# Fitting a nanobody to a leucine-rich patch on a fungal LEA-2 protein

A surface that mixes oily and charged side chains poses an awkward problem. A binder gains by shielding the oily ones from water, but any charge it covers along the way needs a new partner. Our site, on a late embryogenesis abundant protein LEA-2 subgroup domain-containing protein from Physalacriaceae, is such a surface, with glutamates and lysines beside a cluster of leucines.

The target sequence is: MLFGSLFLSLVALVSGTQTSSTGEPVVDLSIGPISNITVDISLKSLINNLVDVSFTVTNFIPAELTLDRIVTSAGVNNTVYASLDHNFTQPLVIPFFGHENTGIIQNVALTQGALASLEIVPLKYLDVFNTTMYLRWGTVSGANGIPWNHTVTQSDVSTTYKLALGKEDAP

The starting nanobody (VHH) is: DVQLQASGGGSVQAGGSLRLSCVASQNIFDDNLMGWYRQVPGSQRERVALIAQEYTEYAGSVEGRFTISRDNAKNSIYLQMNNLKPEDSAVYYCRAGIDRVYWGQGTQVTVSS

This is the structural model for those sequences.
Amino acid sequence: MLFGSLFLSLVALVSGTQTSSTGEPVVDLSIGPISNITVDISLKSLINNLVDVSFTVTNFIPAELTLDRIVTSAGVNNTVYASLDHNFTQPLVIPFFGHENTGIIQNVALTQGALASLEIVPLKYLDVFNTTMYLRWGTVSGANGIPWNHTVTQSDVSTTYKLALGKEDAP
Amino acid sequence: DVQLQASGGGSVQAGGSLRLSCVASQNIFDDNLMGWYRQVPGSQRERVALIAQEYTEYAGSVEGRFTISRDNAKNSIYLQMNNLKPEDSAVYYCRAGIDRVYWGQGTQVTVSS
């Protein structure tokens, strides 16, 4: 058995996800890698429709994952409220069966506008639509690894909103 | 408990104007979202205008004709509706809050052709 083929098979089996026809793992719906979304909405956000976000990425496979880029959109009831295309200048290294927080990702666009986006704050969740994670699996402290583009859709991801809309919160 | 009291609805001919008022029982304007919504029977309630701090947004169908404003001293928001059209006929509701949301009672706007 080729090293790569065995490794991919083990990854799919342990992660509890389906493997695509190309041998790449597929992660679906109710158990997904993205959790604990935090959205920072400031007074400046009301002008420029940009917010800062962070979230946790969980690795469900028996190999280190390194995340180089994420392209995602999120929202409610099939309406996109935020979109993001982020290249990690320091790639996010996620340990074997571990998790890691992205840190603050700045200037995430609010596609419905900042005021309309405040309407969904009481829901305390976001759905994650058509997310592509540009990963390398089998990395060693973020080095080397095999490229893997992983597409995810998740529902009902717990979301915390931090609101700084008062004058004393201006930069 | 924030209570909202909406008023100013009525009947008007197309091309006319109306001004809606919504008075809050407490100071709600700092760090909060306020707005006007409308509903025609059988349809979902739709966003008309929003205001937070000094920033406003409008539904495309009313932009340029309607103006949302607020008066912090009176704990009030307003909707100035100009150049009214029959399709603006609806029950109008005010809303306040972000985390905890309060609704006013509706006020009927009827625009005859």
């Amino acid at each position: 058995m080729l090293f790569g083929s065995l490794f991919l098979s083990l990854v799919a089996l342990v992660s509890g996800t389906q493997t695509s026809s190309t041998g790449e793992p597929v992660v679906d719906l109710s158990i997904g890698p993205i959790s604990n979304i935090t959205v920072d909405i400031s007074l400046k956000s009301l002008i420029n429709n940009l917010v800062d976000v962070s979230f946790t990425v969980t690795n469900f496979i028996p190999a280190e994952l390194t995340l180089d880029r994420i392209v995602t959109s999120a929202g409610v009831n099939n309406t996109v409220y935020a979109s993001l295309d982020h290249n990690f200048t320091q790639p996010l290294v996620i340990p074997f069966f571990g998790h890691e927080n992205t840190g603050i990702i700045q200037n995430v666009a609010l596609t419905q506008g900042a005021l309309a986006s405040l309407e969904i704050v009481p829901l305390k969740y976001l759905d994650v639509f058509n997310t592509t994670m540009y990963l390398r699996w089998g990395t060693v402290s973020g080095a080397n690894g095999i490229p893997w583009n992983h597409t995810v859709t998740q529902s009902d991801v717990s979301t915390t909103y931090k609101l700084a809309l008062g004058k004393e919160d201006a930069p | 408990d924030v209570q909202l009291q909406a008023s100013g609805g009525g009947s008007v001919q197309a091309g006319g104007s109306l001004r809606l008022s919504c008075v809050a029982s407490q100071n709600i304007f700092d760090d909060n979202l306020m707005g006007w919504y409308r509903q025609v029977p059988g349809s979902q309630r739709e966003r008309v205008a929003l205001i937070a701090q000094e920033y406003t947004e409008y539904a495309g169908s009313v932009e340029g004709r309607f103006t949302i404003s607020r008066d912090n001293a009176k704990n009030s928001i307003y909707l100035q509706m100009n150049n009214l059209k029959p399709e603006d006929s609806a029950v109008y509701y005010c809303r306040a809050g972000i985390d905890r949301v309060y609704w006013g009672q509706g006020t009927q706007v009827t625009v005859s052709s």

All structures and changes in binding described here come from computational prediction, not laboratory measurement. Residues are numbered sequentially along each chain, without an antibody numbering scheme.

In the starting model, the binder's three variable loops, CDR1 to CDR3, cover the leucines, while its framework residues Tyr37 and Arg47 give target Glu119 a hydrogen bond and a salt bridge. Each design applies script-chosen swaps to the baseline, the best binder so far, and is compared with it.

## Position 55 and the target's Leu46 and Ile47

The first design changes Tyr55 to Pro and Glu57 to Asp, both in CDR2, and ranks far worse. In the baseline, Tyr55 rests against target Leu46 and Ile47, and Glu57 against target Leu115. The variant cannot be placed reliably. Proline removes the aromatic ring and constrains the backbone, while aspartate has less reach, so either swap could be responsible.

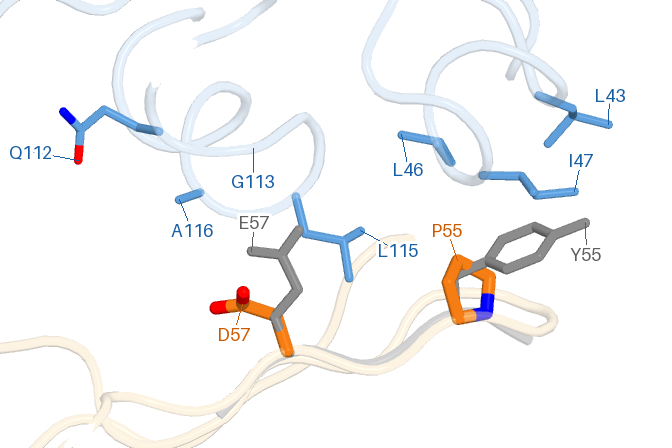
Tyr55 to Pro and Glu57 to Asp, with old side chains gray, new ones orange, and target residues including Leu46, Ile47 and Leu115 blue. The close-ups each come from a single predicted structure, whose polar contacts are dashed; the text goes by what most predictions agree on, which may be fewer bonds.

Pairing Leu33 to Pro with Tyr55 to Phe is predicted to be strongly deleterious. Leu33, in CDR1, normally nestles among target Leu115, Leu118 and Glu119. No dependable complex emerges, but proline seems the likelier cause: it sacrifices both leucine's bulk and a backbone NH, whereas phenylalanine keeps the ring that faced target Leu46 and Ile47.

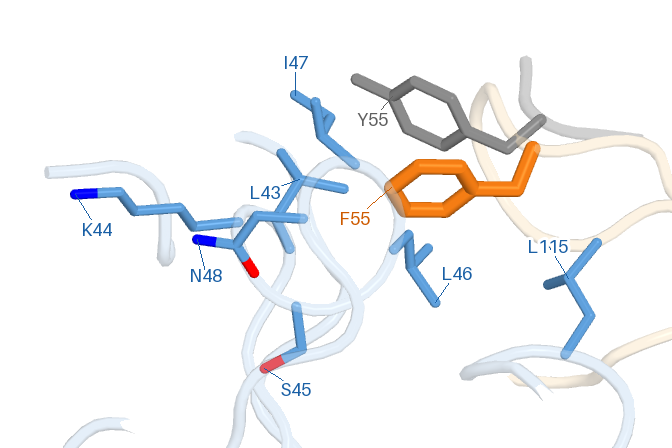
Tyr55 to Phe near target Leu46 and Ile47, with the variant laid onto the earlier design's pose.

With Met34 to Leu and Tyr55 to Phe, the modelled interface improves, and both swaps enter the baseline. Phe55 meets target Leu46 and Ile47 as tyrosine did, and shedding the hydroxyl may suit these nonpolar neighbours. Position 34, in CDR1, has no consistent target contact before or after, so any contribution from it is probably indirect. Neither swap can take sole credit.

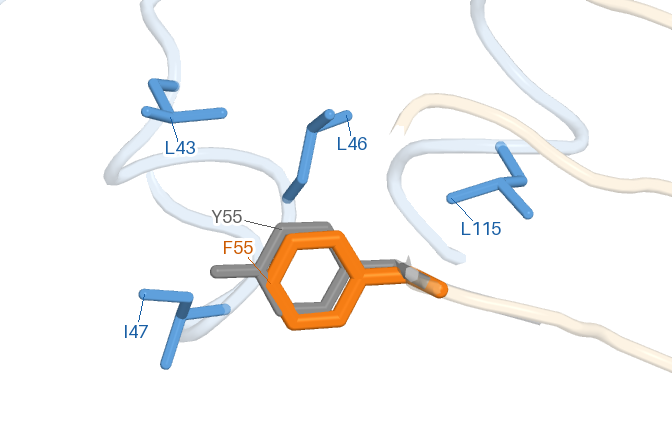
Tyr55 to Phe beside target Leu43, Leu46, Ile47 and Leu115.

## The charged residues and the patch around target Leu115

Changing Asp31 to Thr in CDR1 and Asp99 to Tyr in CDR3 has a large negative predicted effect. Thr31 removes a like-charge encounter with target Glu168, but Tyr99 gives up the salt bridge to target Lys124. The binder docks differently, with Tyr99 against target Leu118, Leu165 and the chain's tail, including a backbone hydrogen bond to target Glu168. These new contacts apparently do not make up for the old arrangement.

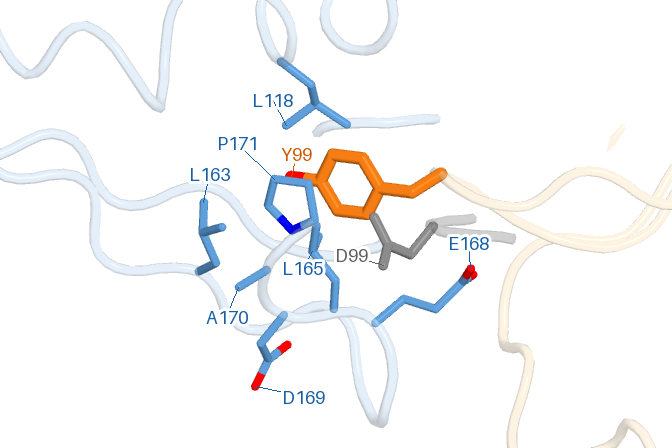
Asp99 to Tyr near target Leu118, Leu165, Glu168 and Pro171, with the old binder laid onto the new pose.

Two CDR2 swaps, Leu50 to Arg and Ala52 to Ile, are together predicted to be neutral and are not kept. Both positions still touch target Leu115, and Ile52 also reaches target Leu46. Arg50 forms a salt bridge with target Glu119, but the binder's Arg47 loses its own, and Leu33 slips off that glutamate. The gains and losses may simply cancel.

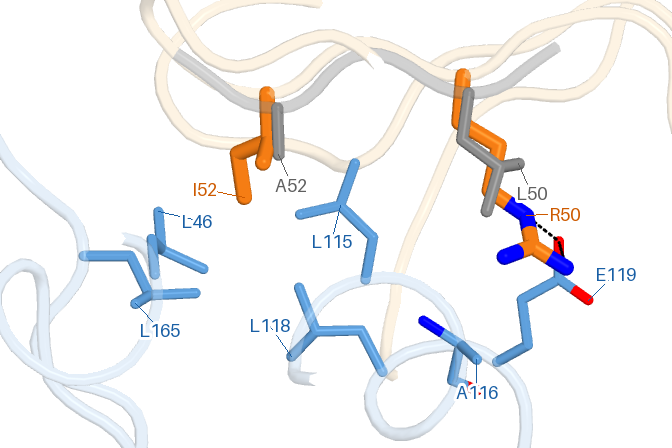
Leu50 to Arg and Ala52 to Ile among target Leu46, Leu115, Ala116 and Glu119.

The design with Ala52 to Leu and Ile98 to Thr ranks better and becomes the baseline. Where alanine touched only target Leu115, Leu52 extends to target Leu46 as well, plausibly filling a hydrophobic gap. In CDR3, the smaller Thr98 retains target Leu118 and Leu163 but lets go of Val121. Elsewhere, Asp31 gains target Gly166, Leu50 gains target Ala116, and Gln53 leaves target Leu43. The added bulk at 52 is an appealing explanation, though it is not tested alone.

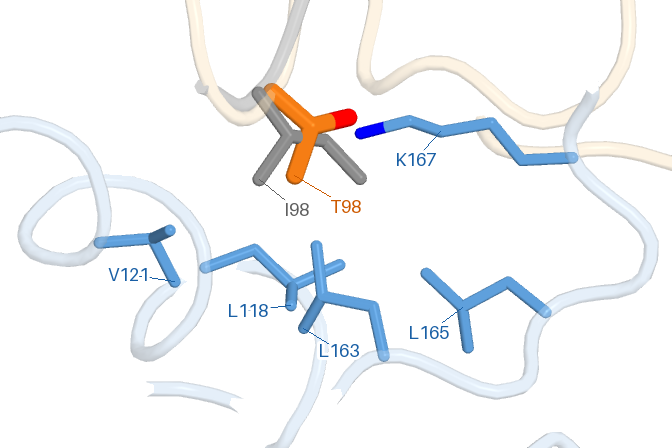
Ile98 to Thr beside target Leu118, Val121 and Leu163.

Swapping Thr56 to Asn and Arg95 to Gly is expected to hurt badly. The old contacts hardly explain why the variant finds no convincing position: Thr56 in CDR2 only grazes target Leu115, and Arg95 in CDR3 now just brushes target Leu118, Glu119 and Pro122. Arginine may support the loop's shape or offer useful positive charge near the glutamate, and glycine would do neither.

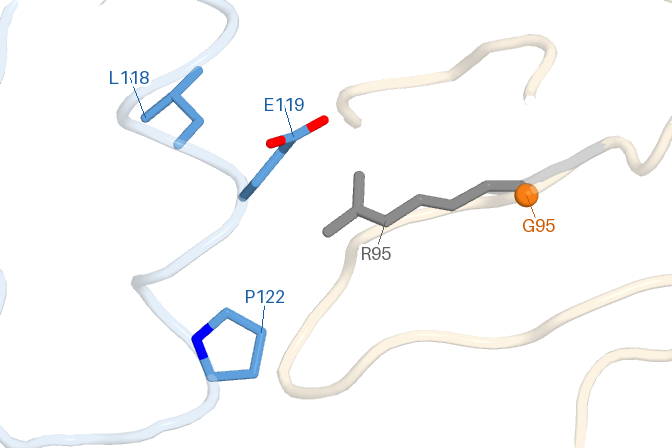
Arg95 to Gly near target Leu118, Glu119 and Pro122, with the variant laid onto the earlier design's pose.

## The CDR2 face and its neighbouring loops

Returning Phe55 to Tyr while changing Glu57 to His leaves the ranking about level, so the baseline stands. The ring at 55 still covers target Leu46 and Ile47. His57 stays against target Leu115 without glutamate's hydrogen bond to its backbone, and the binder's Arg47 loses touch with target Ala116. In this setting, either ring seems acceptable and that hydrogen bond looks dispensable.

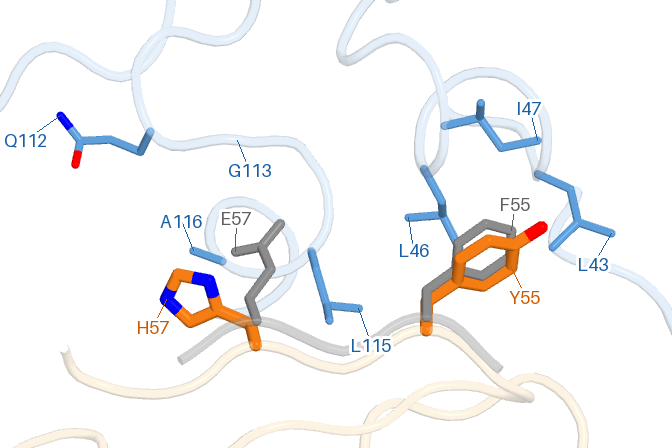
Phe55 to Tyr and Glu57 to His beside target Leu46, Ile47 and Leu115.

With Leu33 to Tyr and Phe55 to Glu, the modelled interface deteriorates sharply. There is no trustworthy docking to inspect, but the old contacts suggest two problems. Tyrosine may be too large for leucine's place among target Leu115, Leu118 and Glu119, and glutamate would press a charge against target Leu46 and Ile47, whose side chains cannot balance it.

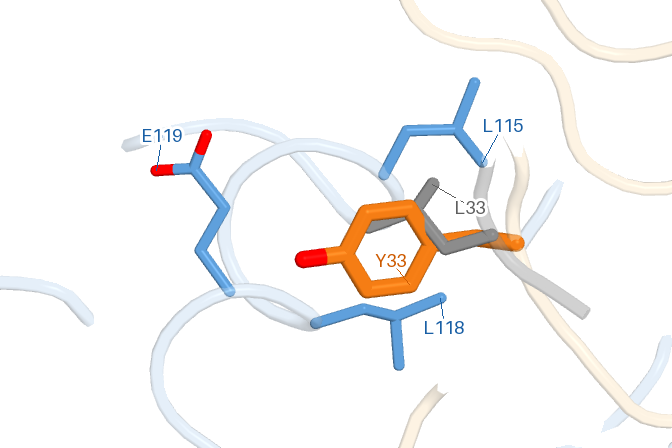
Leu33 to Tyr with target Leu115, Leu118 and Glu119.

Combining Thr56 to Lys with Asp99 to Pro ranks far worse, and the binder's placement becomes uncertain. Thr56 had little contact to lose, whereas Asp99 was paired with target Lys124. Proline erases that charge and may distort CDR3. Together with the Tyr99 design, this suggests that the salt bridge matters, although a second swap clouds each result.

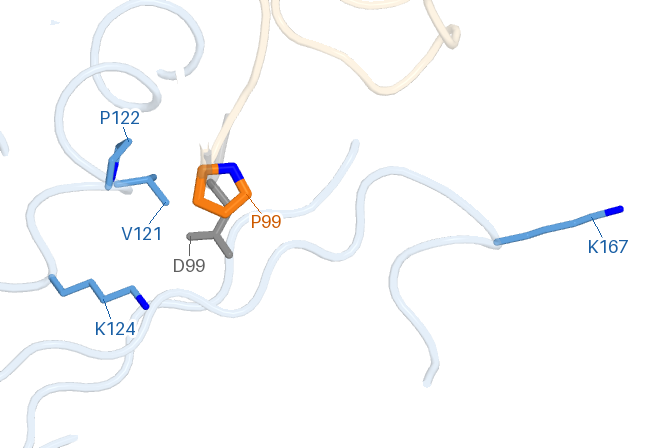
Asp99 to Pro near target Val121, Pro122, Lys124 and Lys167.

Changing Glu57 to Tyr and reverting Thr98 to Ile has essentially no predicted effect, and neither is carried forward. Ile98 regains target Val121. Tyr57 lies against target Leu115 but lacks the backbone hydrogen bond, and Leu33 loses contact with target Glu119. Threonine and isoleucine both branch close to the backbone, and that shared shape may be why either can serve at 98.

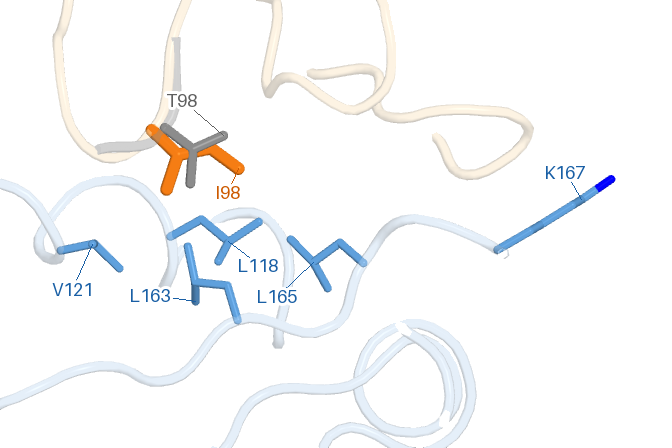
Thr98 to Ile beside target Leu118, Val121 and Leu163.

## Along the target's Leu165 loop

A design carrying Asp31 to Tyr and Gln53 to Tyr is predicted to be neutral, leaving the baseline unchanged. Tyr31 follows target Leu165, Gly166 and Lys167 but drops aspartate's hydrogen bond to the Lys167 backbone. In CDR2, Tyr53 preserves the hydrogen bond to the backbone of target Leu165 and adds packing against that residue and target Leu43. Meanwhile Leu50 loses target Ala116, so the extra aromatic surface may only offset the losses.

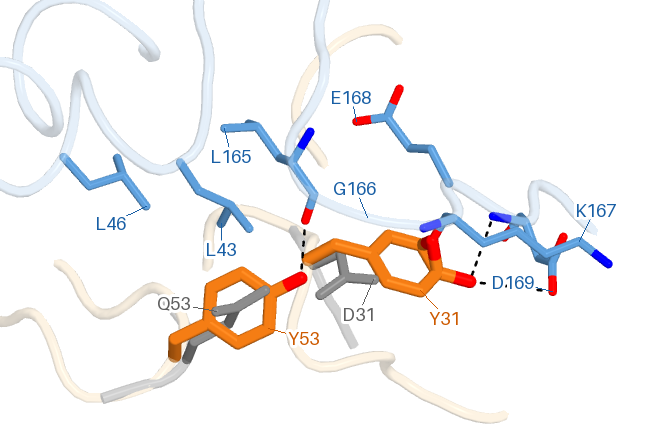
Asp31 to Tyr and Gln53 to Tyr near target Leu43, Leu165, Gly166 and Lys167.

For Asp31 to Met with Glu57 to Tyr, the predicted effect is strongly negative. Met31 keeps target Leu165 and Gly166 but loses Lys167, while Tyr57 only skims target Leu115. Both positions forfeit their hydrogen bonds to the target backbone, and packing on target Ala116 and Glu119 thins elsewhere. Each bond has been lost separately in a neutral design, so the cost may come from losing them together, or from methionine itself.

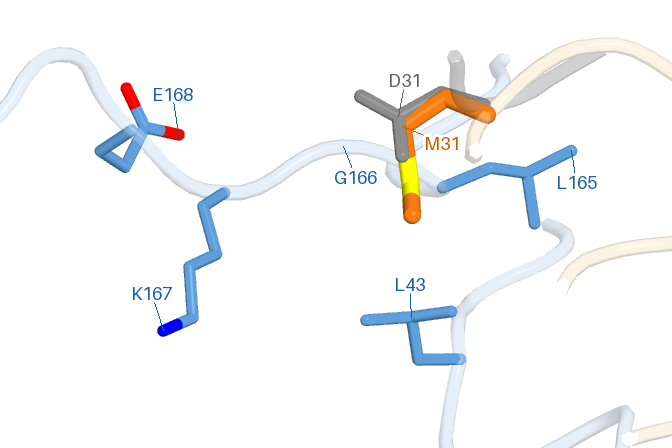
Asp31 to Met alongside target Leu165, Gly166, Lys167 and Glu168.

Swapping Ile28 to Glu and Leu52 to Phe is predicted to be highly deleterious. Phe52 holds on to target Leu46 and Leu115 and adds Leu165, while Thr98 loses target Leu118. Position 28, in CDR1, makes no stable contact in either form. These modest shifts do not explain so large a drop. The ring might crowd the interface, or the new charge might unsettle CDR1.

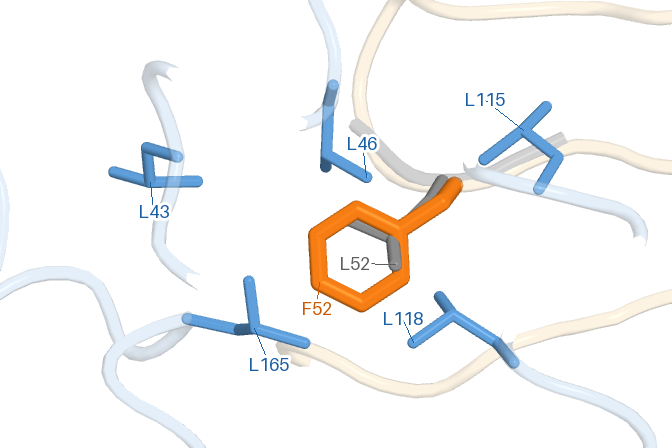
Leu52 to Phe among target Leu46, Leu115, Leu118 and Leu165.

## Around target Ala116 and Glu119

The design with Leu50 to Ile and Arg95 to Ile ranks much worse and yields no reliable complex. Leu50 had been touching target Leu115 and Ala116, and isoleucine preserves its size and oily character. Replacing Arg95 is chemically more drastic, since it removes a positive charge near target Glu119, however light the contact.

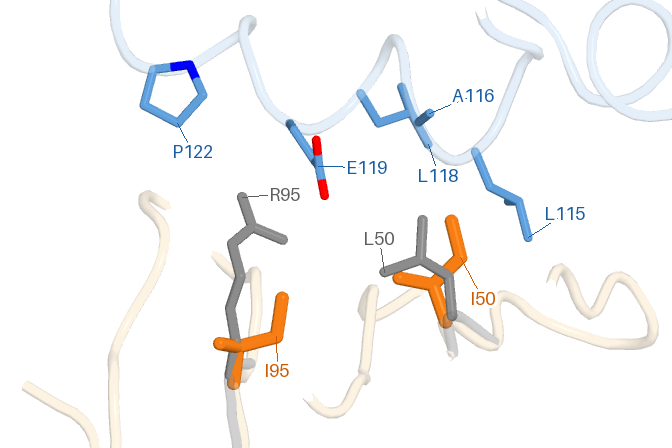
Leu50 to Ile and Arg95 to Ile near target Leu115, Ala116 and Glu119, with the variant laid onto the earlier design's pose.

Leu50 to Ile together with Thr56 to Asn is predicted to be beneficial, and both join the baseline. Ile50 keeps target Leu115 and Ala116, and Asn56 grazes Leu115 much as threonine did. Leu52 and Glu57 actually stop packing against that target leucine, so the contacts do not account for the gain. Both swaps appeared earlier in much poorer designs that also replaced Arg95, which points to the missing arginine as the trouble there.

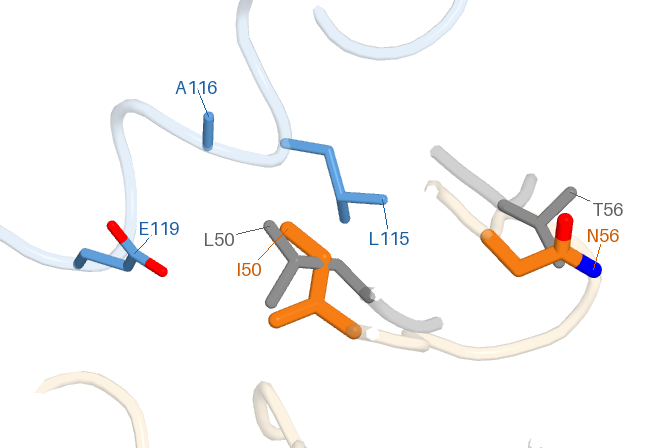
Leu50 to Ile and Thr56 to Asn beside target Leu115, Ala116 and Glu119.

Changing Asp31 to Tyr and Arg95 to His is expected to hurt severely, with no clear binding position for the variant. In the baseline, Asp31 lies against target Leu165 and Gly166, near Glu168, and Arg95 lightly touches target Leu118, Glu119 and Pro122. Since Tyr31 was tolerated in an earlier pairing, suspicion falls on histidine, which is shorter than arginine and mostly uncharged at neutral pH.

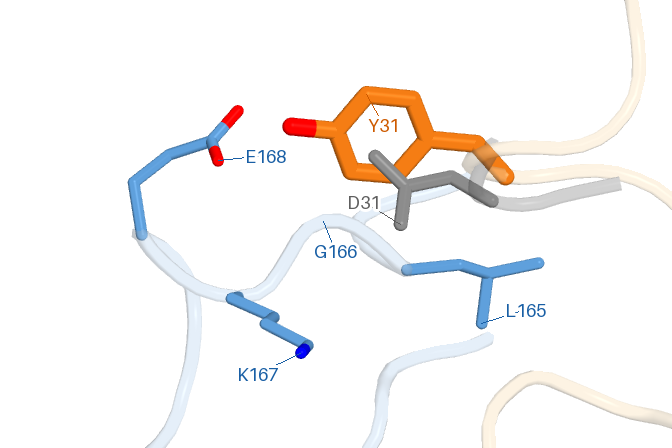
Asp31 to Tyr near target Leu165, Gly166 and Glu168, with the variant laid onto the earlier design's pose.

## The whole interface

The best design overall carries Met34 to Leu, Leu50 to Ile, Ala52 to Leu, Tyr55 to Phe, Thr56 to Asn and Ile98 to Thr. It ranks far better than the starting nanobody, and its interface is predicted with confidence.

Its sequence is: DVQLQASGGGSVQAGGSLRLSCVASQNIFDDNLLGWYRQVPGSQRERVAIILQEFNEYAGSVEGRFTISRDNAKNSIYLQMNNLKPEDSAVYYCRAGTDRVYWGQGTQVTVSS

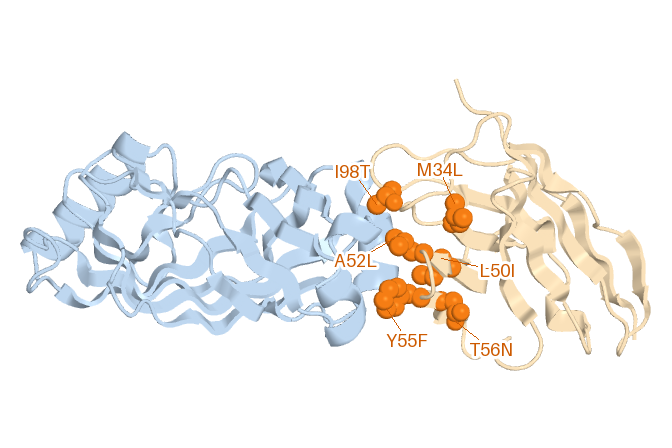
The final complex, with the target pale blue, the binder pale orange, and side chains that differ from the start as orange spheres.

The predictions favor moderately sized nonpolar side chains over the target's leucines: Leu33 on target Leu115 and Leu118, Ile50 on target Leu115 and Ala116, and Leu52 on target Leu46. They favor an aromatic ring at 55 for target Leu46 and Ile47, and accept threonine or isoleucine at 98 against target Leu118 and Leu163.

They also favor keeping partners for the target's charges, with Asp99 at target Lys124 and Arg95 near target Glu119, slight as the arginine's contacts look. Tyr37 and Arg47 engage that glutamate too, and Val101 covers target Pro122, though none of these is varied. Positions 31, 53 and 57 tolerate some change, but replacing 31 and 57 together fares poorly.

Because the swaps come in pairs, the warnings are inferences. The predictions argue against proline at 33, 55 or 99, a charge at 55, bulky rings at 33 or 52, and giving up Arg95 or Asp99, even when the replacement brings new contacts.